The target was the SMC-Scp complex subunit ScpB from a Chloroflexota bacterium.

Target sequence: MFVDNPPIEILLEALLFVAEGPLAIGDLARALECEEEAVEAALEVLHGDLAARGVRLARSGQRVRLVSAPEAAGAVERLLGQDTGSRLSAAALETLAIIAYRQPITRAQVEAIRGVNSDGVIRTLQGRGLIASQGRLEQVGRPEILGTTMDFLEYFGLSSLVDLPTLPELPEPDAAPRDDHRQEAP

Starting binder sequence: MRRRFSGYEGLTEEEIEEVERLAEEEARETMREEYGEGEVSPELGEAILILLFYYNADELTKEKRRRR

In silico complex, binder last:
Amino acid sequence: MFVDNPPIEILLEALLFVAEGPLAIGDLARALECEEEAVEAALEVLHGDLAARGVRLARSGQRVRLVSAPEAAGAVERLLGQDTGSRLSAAALETLAIIAYRQPITRAQVEAIRGVNSDGVIRTLQGRGLIASQGRLEQVGRPEILGTTMDFLEYFGLSSLVDLPTLPELPEPDAAPRDDHRQEAP
Amino acid sequence: MRRRFSGYEGLTEEEIEEVERLAEEEARETMREEYGEGEVSPELGEAILILLFYYNADELTKEKRRRR
Repeated sequence: MFVDNPPIEILLEALLFVAEGPLAIGDLARALECEEEAVEAALEVLHGDLAARGVRLARSGQRVRLVSAPEAAGAVERLLGQDTGSRLSAAALETLAIIAYRQPITRAQVEAIRGVNSDGVIRTLQGRGLIASQGRLEQVGRPEILGTTMDFLEYFGLSSLVDLPTLPELPEPDAAPRDDHRQEAP
Repeated sequence: MRRRFSGYEGLTEEEIEEVERLAEEEARETMREEYGEGEVSPELGEAILILLFYYNADELTKEKRRRR
């Protein structure tokens, strides 16, 4: 006979522990047979309960998951041979920047911009959950497209993609049609 | 209009200026250490710098909130 009425935050921890990735608050509410507001309140309690532990609550918008504590990163890296939550390699960050600013984008397009094979770096970024497939283009071959995730937003402290500053991709030849008087001596 | 950086709620203007100054300084130092001159195009380098800045600013903001 189970104990009636375990606290919601205990059940949340268990659900997040067995999950293979981030869970939506609506799905948690359905699983717990409670309102989303109750899930929100329990998540706040769980967040506080985990604050000094080796596992923490990560949230991006309406999705949540468990992650290892930042202060454990060194030990985790030594165990797994890979940094799972801290600094990205130069190549990974370069590739992520391309995807963040050019999404939706294909693997071939990423490689064209970088000038080198990027399959390994893309797999690394996908494994960290910073990018994901967003579907396929309506073109011949229906190539798969990539984009950033909610975890990307959380990693960089953004509320949405529109918070990223715009950048010119390249100087545009037609941006300044100066077949005119620009060469006039001042 | 333009959206602002998220995550600055509760900080004073002086605190925000300090966070952004330190975040940018650290981001530029990382660029020098990790990306030698000419390793990336100027446009891509700026994109990387912006992402580093956002990451650093978020971390510094969290630190200031914990100290309060």

All structures and binding outcomes below were predicted computationally, and none has been measured.

## Trial 1

With Y54→P + D58→S, predicted binding became far worse. In the binder's second helix, Y54 had rested against target F156 and L158 and hydrogen-bonded to the D163 backbone, while D58 had touched target G157. The variant could not be placed reliably. Proline removes the aromatic ring and disrupts helices, making it the likelier cause.

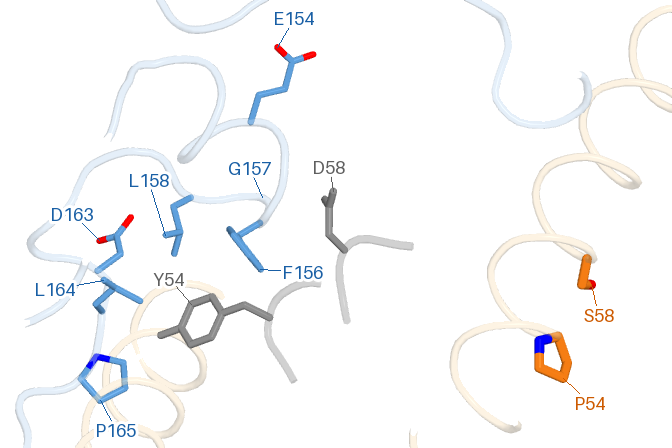
Y54→P + D58→S overlaid on the earlier pose near target F156, G157, L158 and D163, with old side chains gray, new ones orange and target residues blue. Only one of the repeated predictions is pictured each time, with dashes for its possible hydrogen bonds; some don't hold up in repeat predictions, and the text doesn't count them.

## Trial 2

With E34→R + Y35→F + L51→R + Y54→R, the binder was predicted to bind far less tightly, and no dependable pose emerged. Binder E34 and Y35 had lain by target A90, and L51, in helix 2, against target L93, A97, F152 and F156. Charged arginines at 51 and 54 probably suited their hydrophobic surroundings poorly.

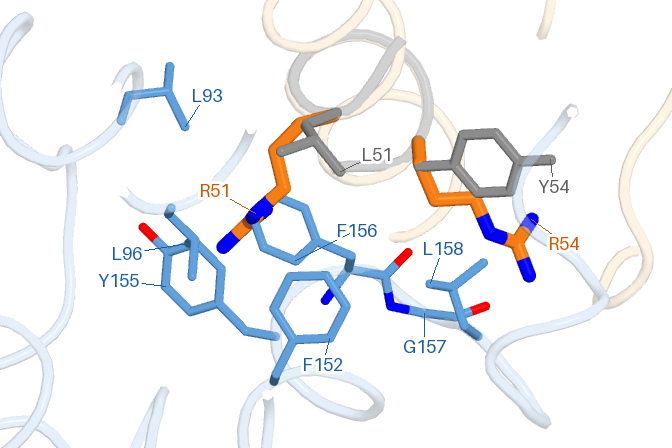
L51→R + Y54→R overlaid on the earlier pose near target L93, F152, F156 and L158.

## Trial 3

With L44→F + L51→Q, the modelled complex seemed far more loosely bound, and its arrangement was uncertain. Binder L44, in helix 2, had contacted target E94 and I98. Phenylalanine may have crowded that site, or glutamine may have buried a polar amide without hydrogen-bond partners.

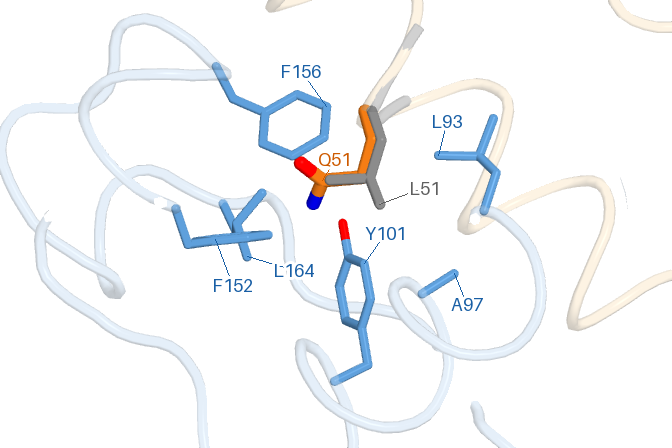
L51→Q overlaid on the earlier pose near target L93, A97, F152 and F156.

## Trial 4

The S6→F + Y55→F form was predicted to perform worse than the best design so far, still the starting sequence. Binder loop residue 6 exchanged a hydrogen bond to target S159 for contacts with L158 and S159. In a shifted pose, binder F55 kept tyrosine's contacts with target Y155 and F156 and added R87. Both mutations removed a hydroxyl, which the added packing may not have repaid.

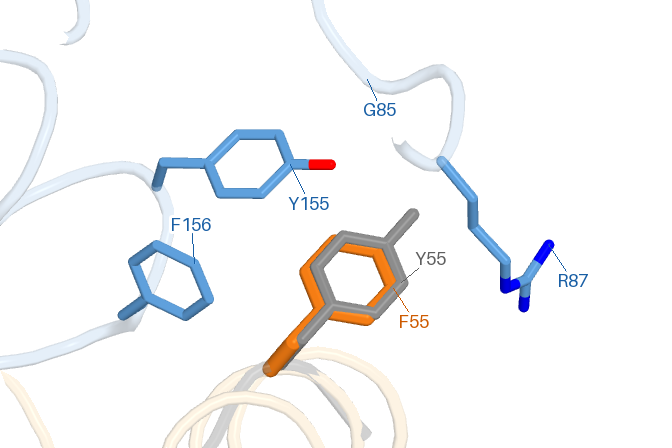
Y55→F near target G85, R87, Y155 and F156, with the old binder overlaid on the new pose.

## Trial 5

For predicted binding, R3→M + L51→I was detrimental. Binder loop position 3 made no lasting contact before or after. The pose shifted, and binder I51 retained target A97 and F156 and reached Y101, but lost L93 and F152. Binder I48 also lost target L93, and Y35 moved from target A90 to E94. Isoleucine branches closer to the backbone than leucine, so shape probably mattered here as well as hydrophobicity.

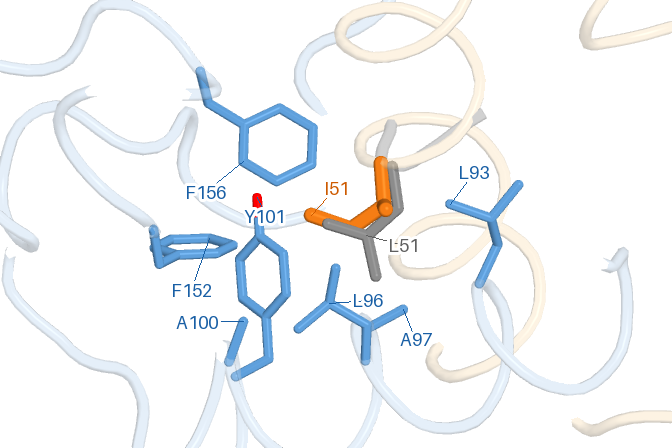
L51→I near target L93, A97, Y101, F152 and F156, with the old binder overlaid on the new pose.

## Trial 6

With A47→V + L51→T + L52→M + Y54→R, computed binding became far worse, leaving no credible pose. All four mutations lay in binder helix 2, where A47 had met target Y101 and L52 had met target L93. Polar replacements at 51 and 54 plausibly undermined the hydrophobic face, although neither was tested alone.

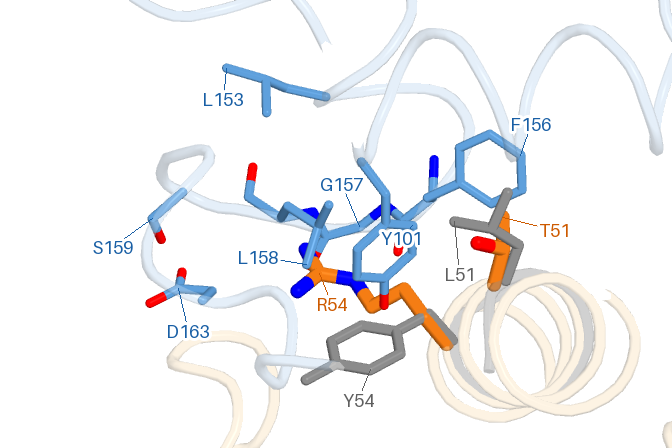
L51→T + Y54→R overlaid on the earlier pose near target Y101, F156, L158 and D163.

## Trial 7

With R3→E + I50→F, the binder was expected to bind far less tightly, and its placement was unresolved. Binder I50, in helix 2, had nestled against target loop residue P165 and nearby L167, where a rigid ring may have been too bulky. The charge reversal at position 3 could also have contributed, even though R3 had held no stable contact.

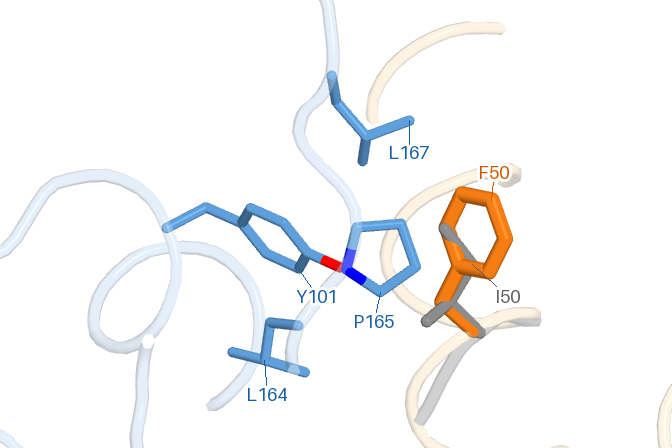
I50→F overlaid on the earlier pose near target Y101, P165 and L167.

## Trial 8

With V40→T + I50→M + L51→S + D58→E, the predicted complex seemed far looser and had no well-defined pose. Binder loop residue V40 had only grazed target E94, whereas L51 had occupied the hydrophobic patch around target F152 and F156. Small, polar serine probably left that patch unfilled, though the other mutations may have added to the loss.

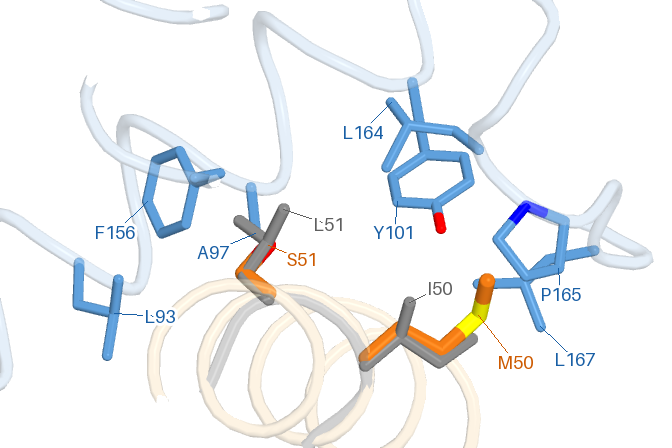
L51→S + I50→M overlaid on the earlier pose near target L93, A97, F156, P165 and L167.

## Trial 9

The R3→M + V40→N form performed far worse in the predictions than the best design so far. Binder M3 gained a contact with target P165, and N40 brushed target E94 much as valine had. These contacts did not explain the loss.

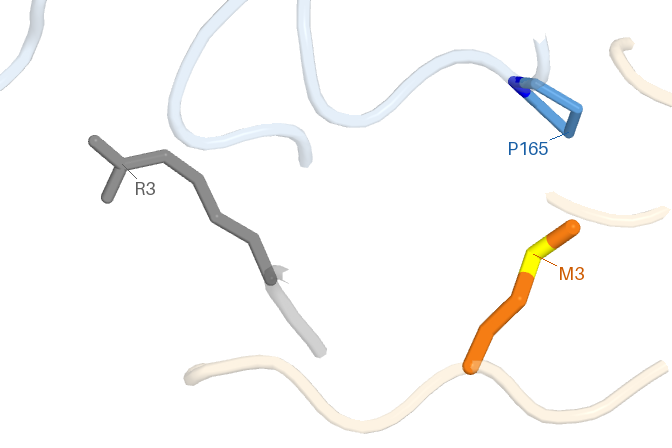
R3→M near target P165, with the old binder overlaid on the new pose.

## Trial 10

For predicted binding, E34→D + E43→A was roughly neutral, and the starting design was kept. In binder helix 1, the shorter D34 turned a marginal contact with target A90 into packing and a hydrogen bond to its backbone. In helix 2, A43 kept the contact with target E169 and added L170. Binder T30 also reached target A90, and Y35 hydrogen-bonded to target E94. These additions brought no clear gain, suggesting some tolerance at both positions.

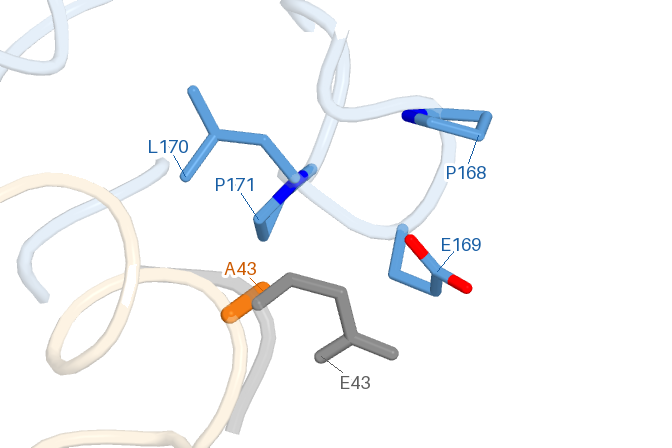
E43→A near target P168, E169, L170 and P171.

## Trial 11

With G7→M + E59→Q, predicted binding improved, and both mutations were carried forward. Binder loop position 7 had no persistent contact before or after, and Q59, in helix 2, gained only a faint one with target Q82. The pose shifted: binder T30 and E33 met target A90 as Y35 left it, and binder E34 hydrogen-bonded to the target's A91 backbone. The benefit was probably indirect, perhaps from a less flexible loop or from one less negative charge near an acidic target.

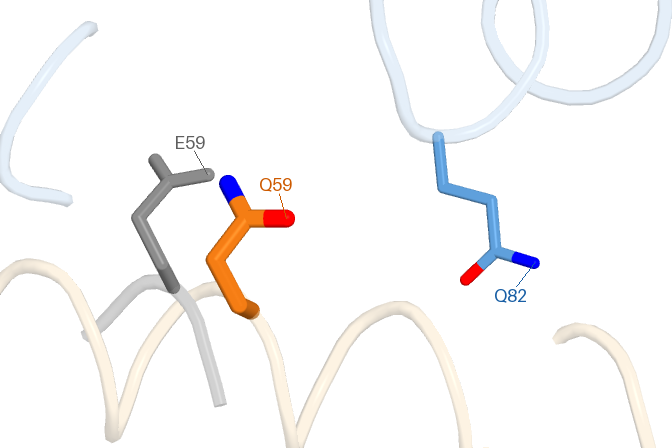
E59→Q near target Q82, with the old binder overlaid on the new pose.

## Trial 12

With R2→M + E34→K + S41→G + I48→P, the binder was predicted to bind far less tightly than the trial 11 design and could not be positioned reliably. Binder E34 had sat close to the like-charged target E94, but had also formed a salt bridge with target R114, which lysine could not replace. Binder S41 had touched target P171, and I48 target L93 and E94. Proline at 48 may also have broken the main binding helix.

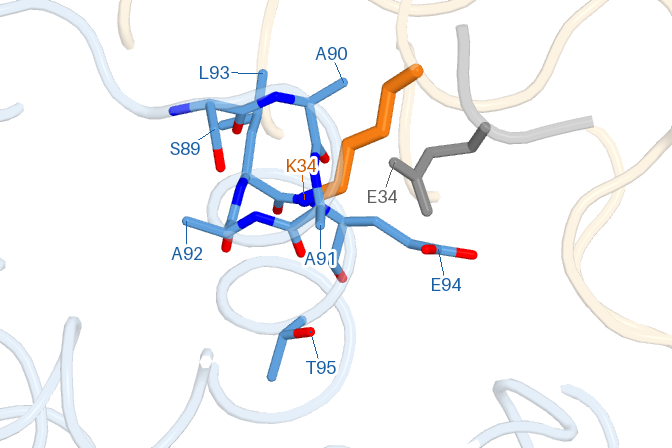
E34→K overlaid on the earlier pose near target A90, A91 and E94.

## Trial 13

With R3→K + F5→Y + E46→R + I48→V, the modelled complex seemed far more loosely bound. Binder R46 still touched target L167, V48 still touched target L93 and E94, and Y5 newly reached target H47 and L57. However, the pose shifted and undid the contacts that binder T30, E33 and E34 had gained in trial 11. That rearrangement may have contributed, but it could not be traced to one mutation.

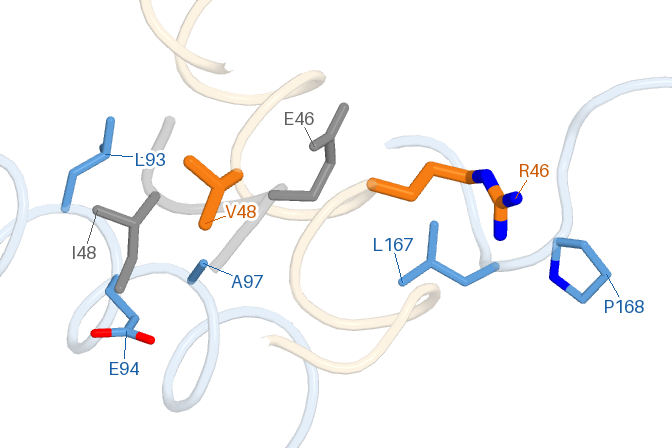
I48→V + E46→R near target L93, E94 and L167.

## Trial 14

The R3→Y + A47→W form was predicted to perform far worse than the best design so far. Binder Y3 reached target D163, and W47 extended alanine's contact with target Y101 to A97, I98, R102 and L167. The pose shifted, and binder helix 1 again lost contacts with target A90 and A91. The large indole may have displaced the binder despite touching more of the target.

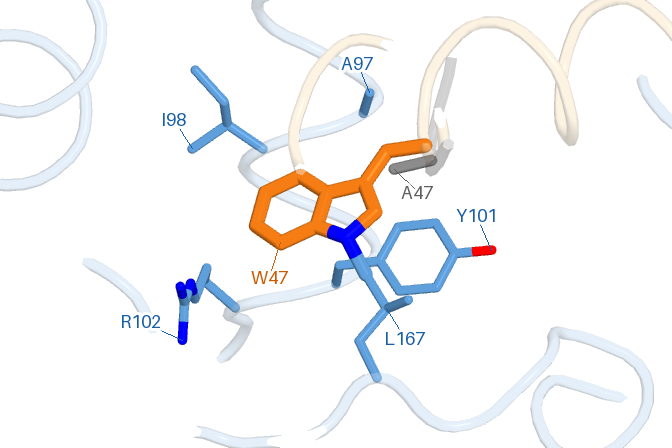
A47→W near target A97, I98, Y101, R102 and L167.

## Trial 15

For predicted binding, S6→A + Y35→F + E46→Q + D58→N was beneficial, and all four were kept. Binder N58 retained contacts with target F156 and G157 and added hydrogen bonds to the E154 and Y155 backbone. Unlike aspartate, asparagine can donate to backbone carbonyls. Binder F35 gave up a hydrogen bond to target E94 and settled on A90, while Q46 loosened its contact with target L167 and A6 only skimmed target S159.

In the shifted pose, binder T30, E33 and E34 left target A90, but E34 formed a salt bridge with target R87, L51 reached target L96, and F5 reached target D163. The new hydrogen bonds and the removal of two negative charges were plausible contributors, though no mutation was isolated.

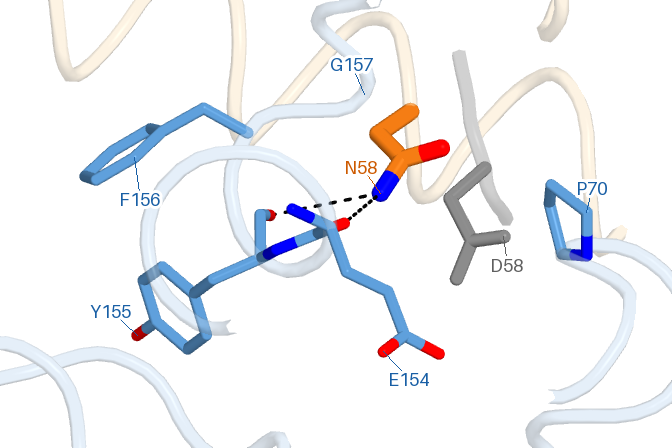
D58→N near target E154, Y155, F156 and G157, with the old binder overlaid on the new pose.

## Overall result

The best design came from trial 15 and carried S6→A + G7→M + Y35→F + E46→Q + D58→N + E59→Q. It was predicted to bind far better than the starting design, with a confidently modelled interface.

Final binder sequence: MRRRFAMYEGLTEEEIEEVERLAEEEARETMREEFGEGEVSPELGQAILILLFYYNANQLTKEKRRRR

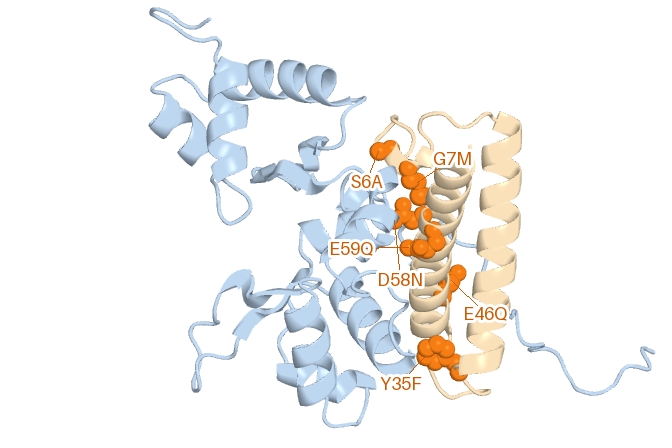
The final complex, with the target pale blue, the binder pale orange and the side chains that differ from the start as orange spheres.

The predictions favored an intact second helix with a hydrophobic face. At its center, binder L51 met target L96, A97, F152 and F156, and the aromatic Y54 covered target F156, L158 and P165. Around them lay aliphatic L44, I48, I50 and L52, with a small A47 facing target Y101.

At the edges, the favored binder offered hydrogen bonds to the target backbone, from Y55 to G85 and R87 and from N58 to E154 and Y155. It also placed an acidic residue at 34 near target R87, a nonpolar ring at 35 on target A90, and neutral amides at 46 and 59.

Because mutations always came in groups, these preferences remained inferences. The predictions argued against proline in helix 2, polar or β-branched residues at 51, arginine at 54, and bulky rings at 44, 47 or 50. They favored preserving the fit of the hydrophobic face while adjusting charge and hydrogen bonding around it.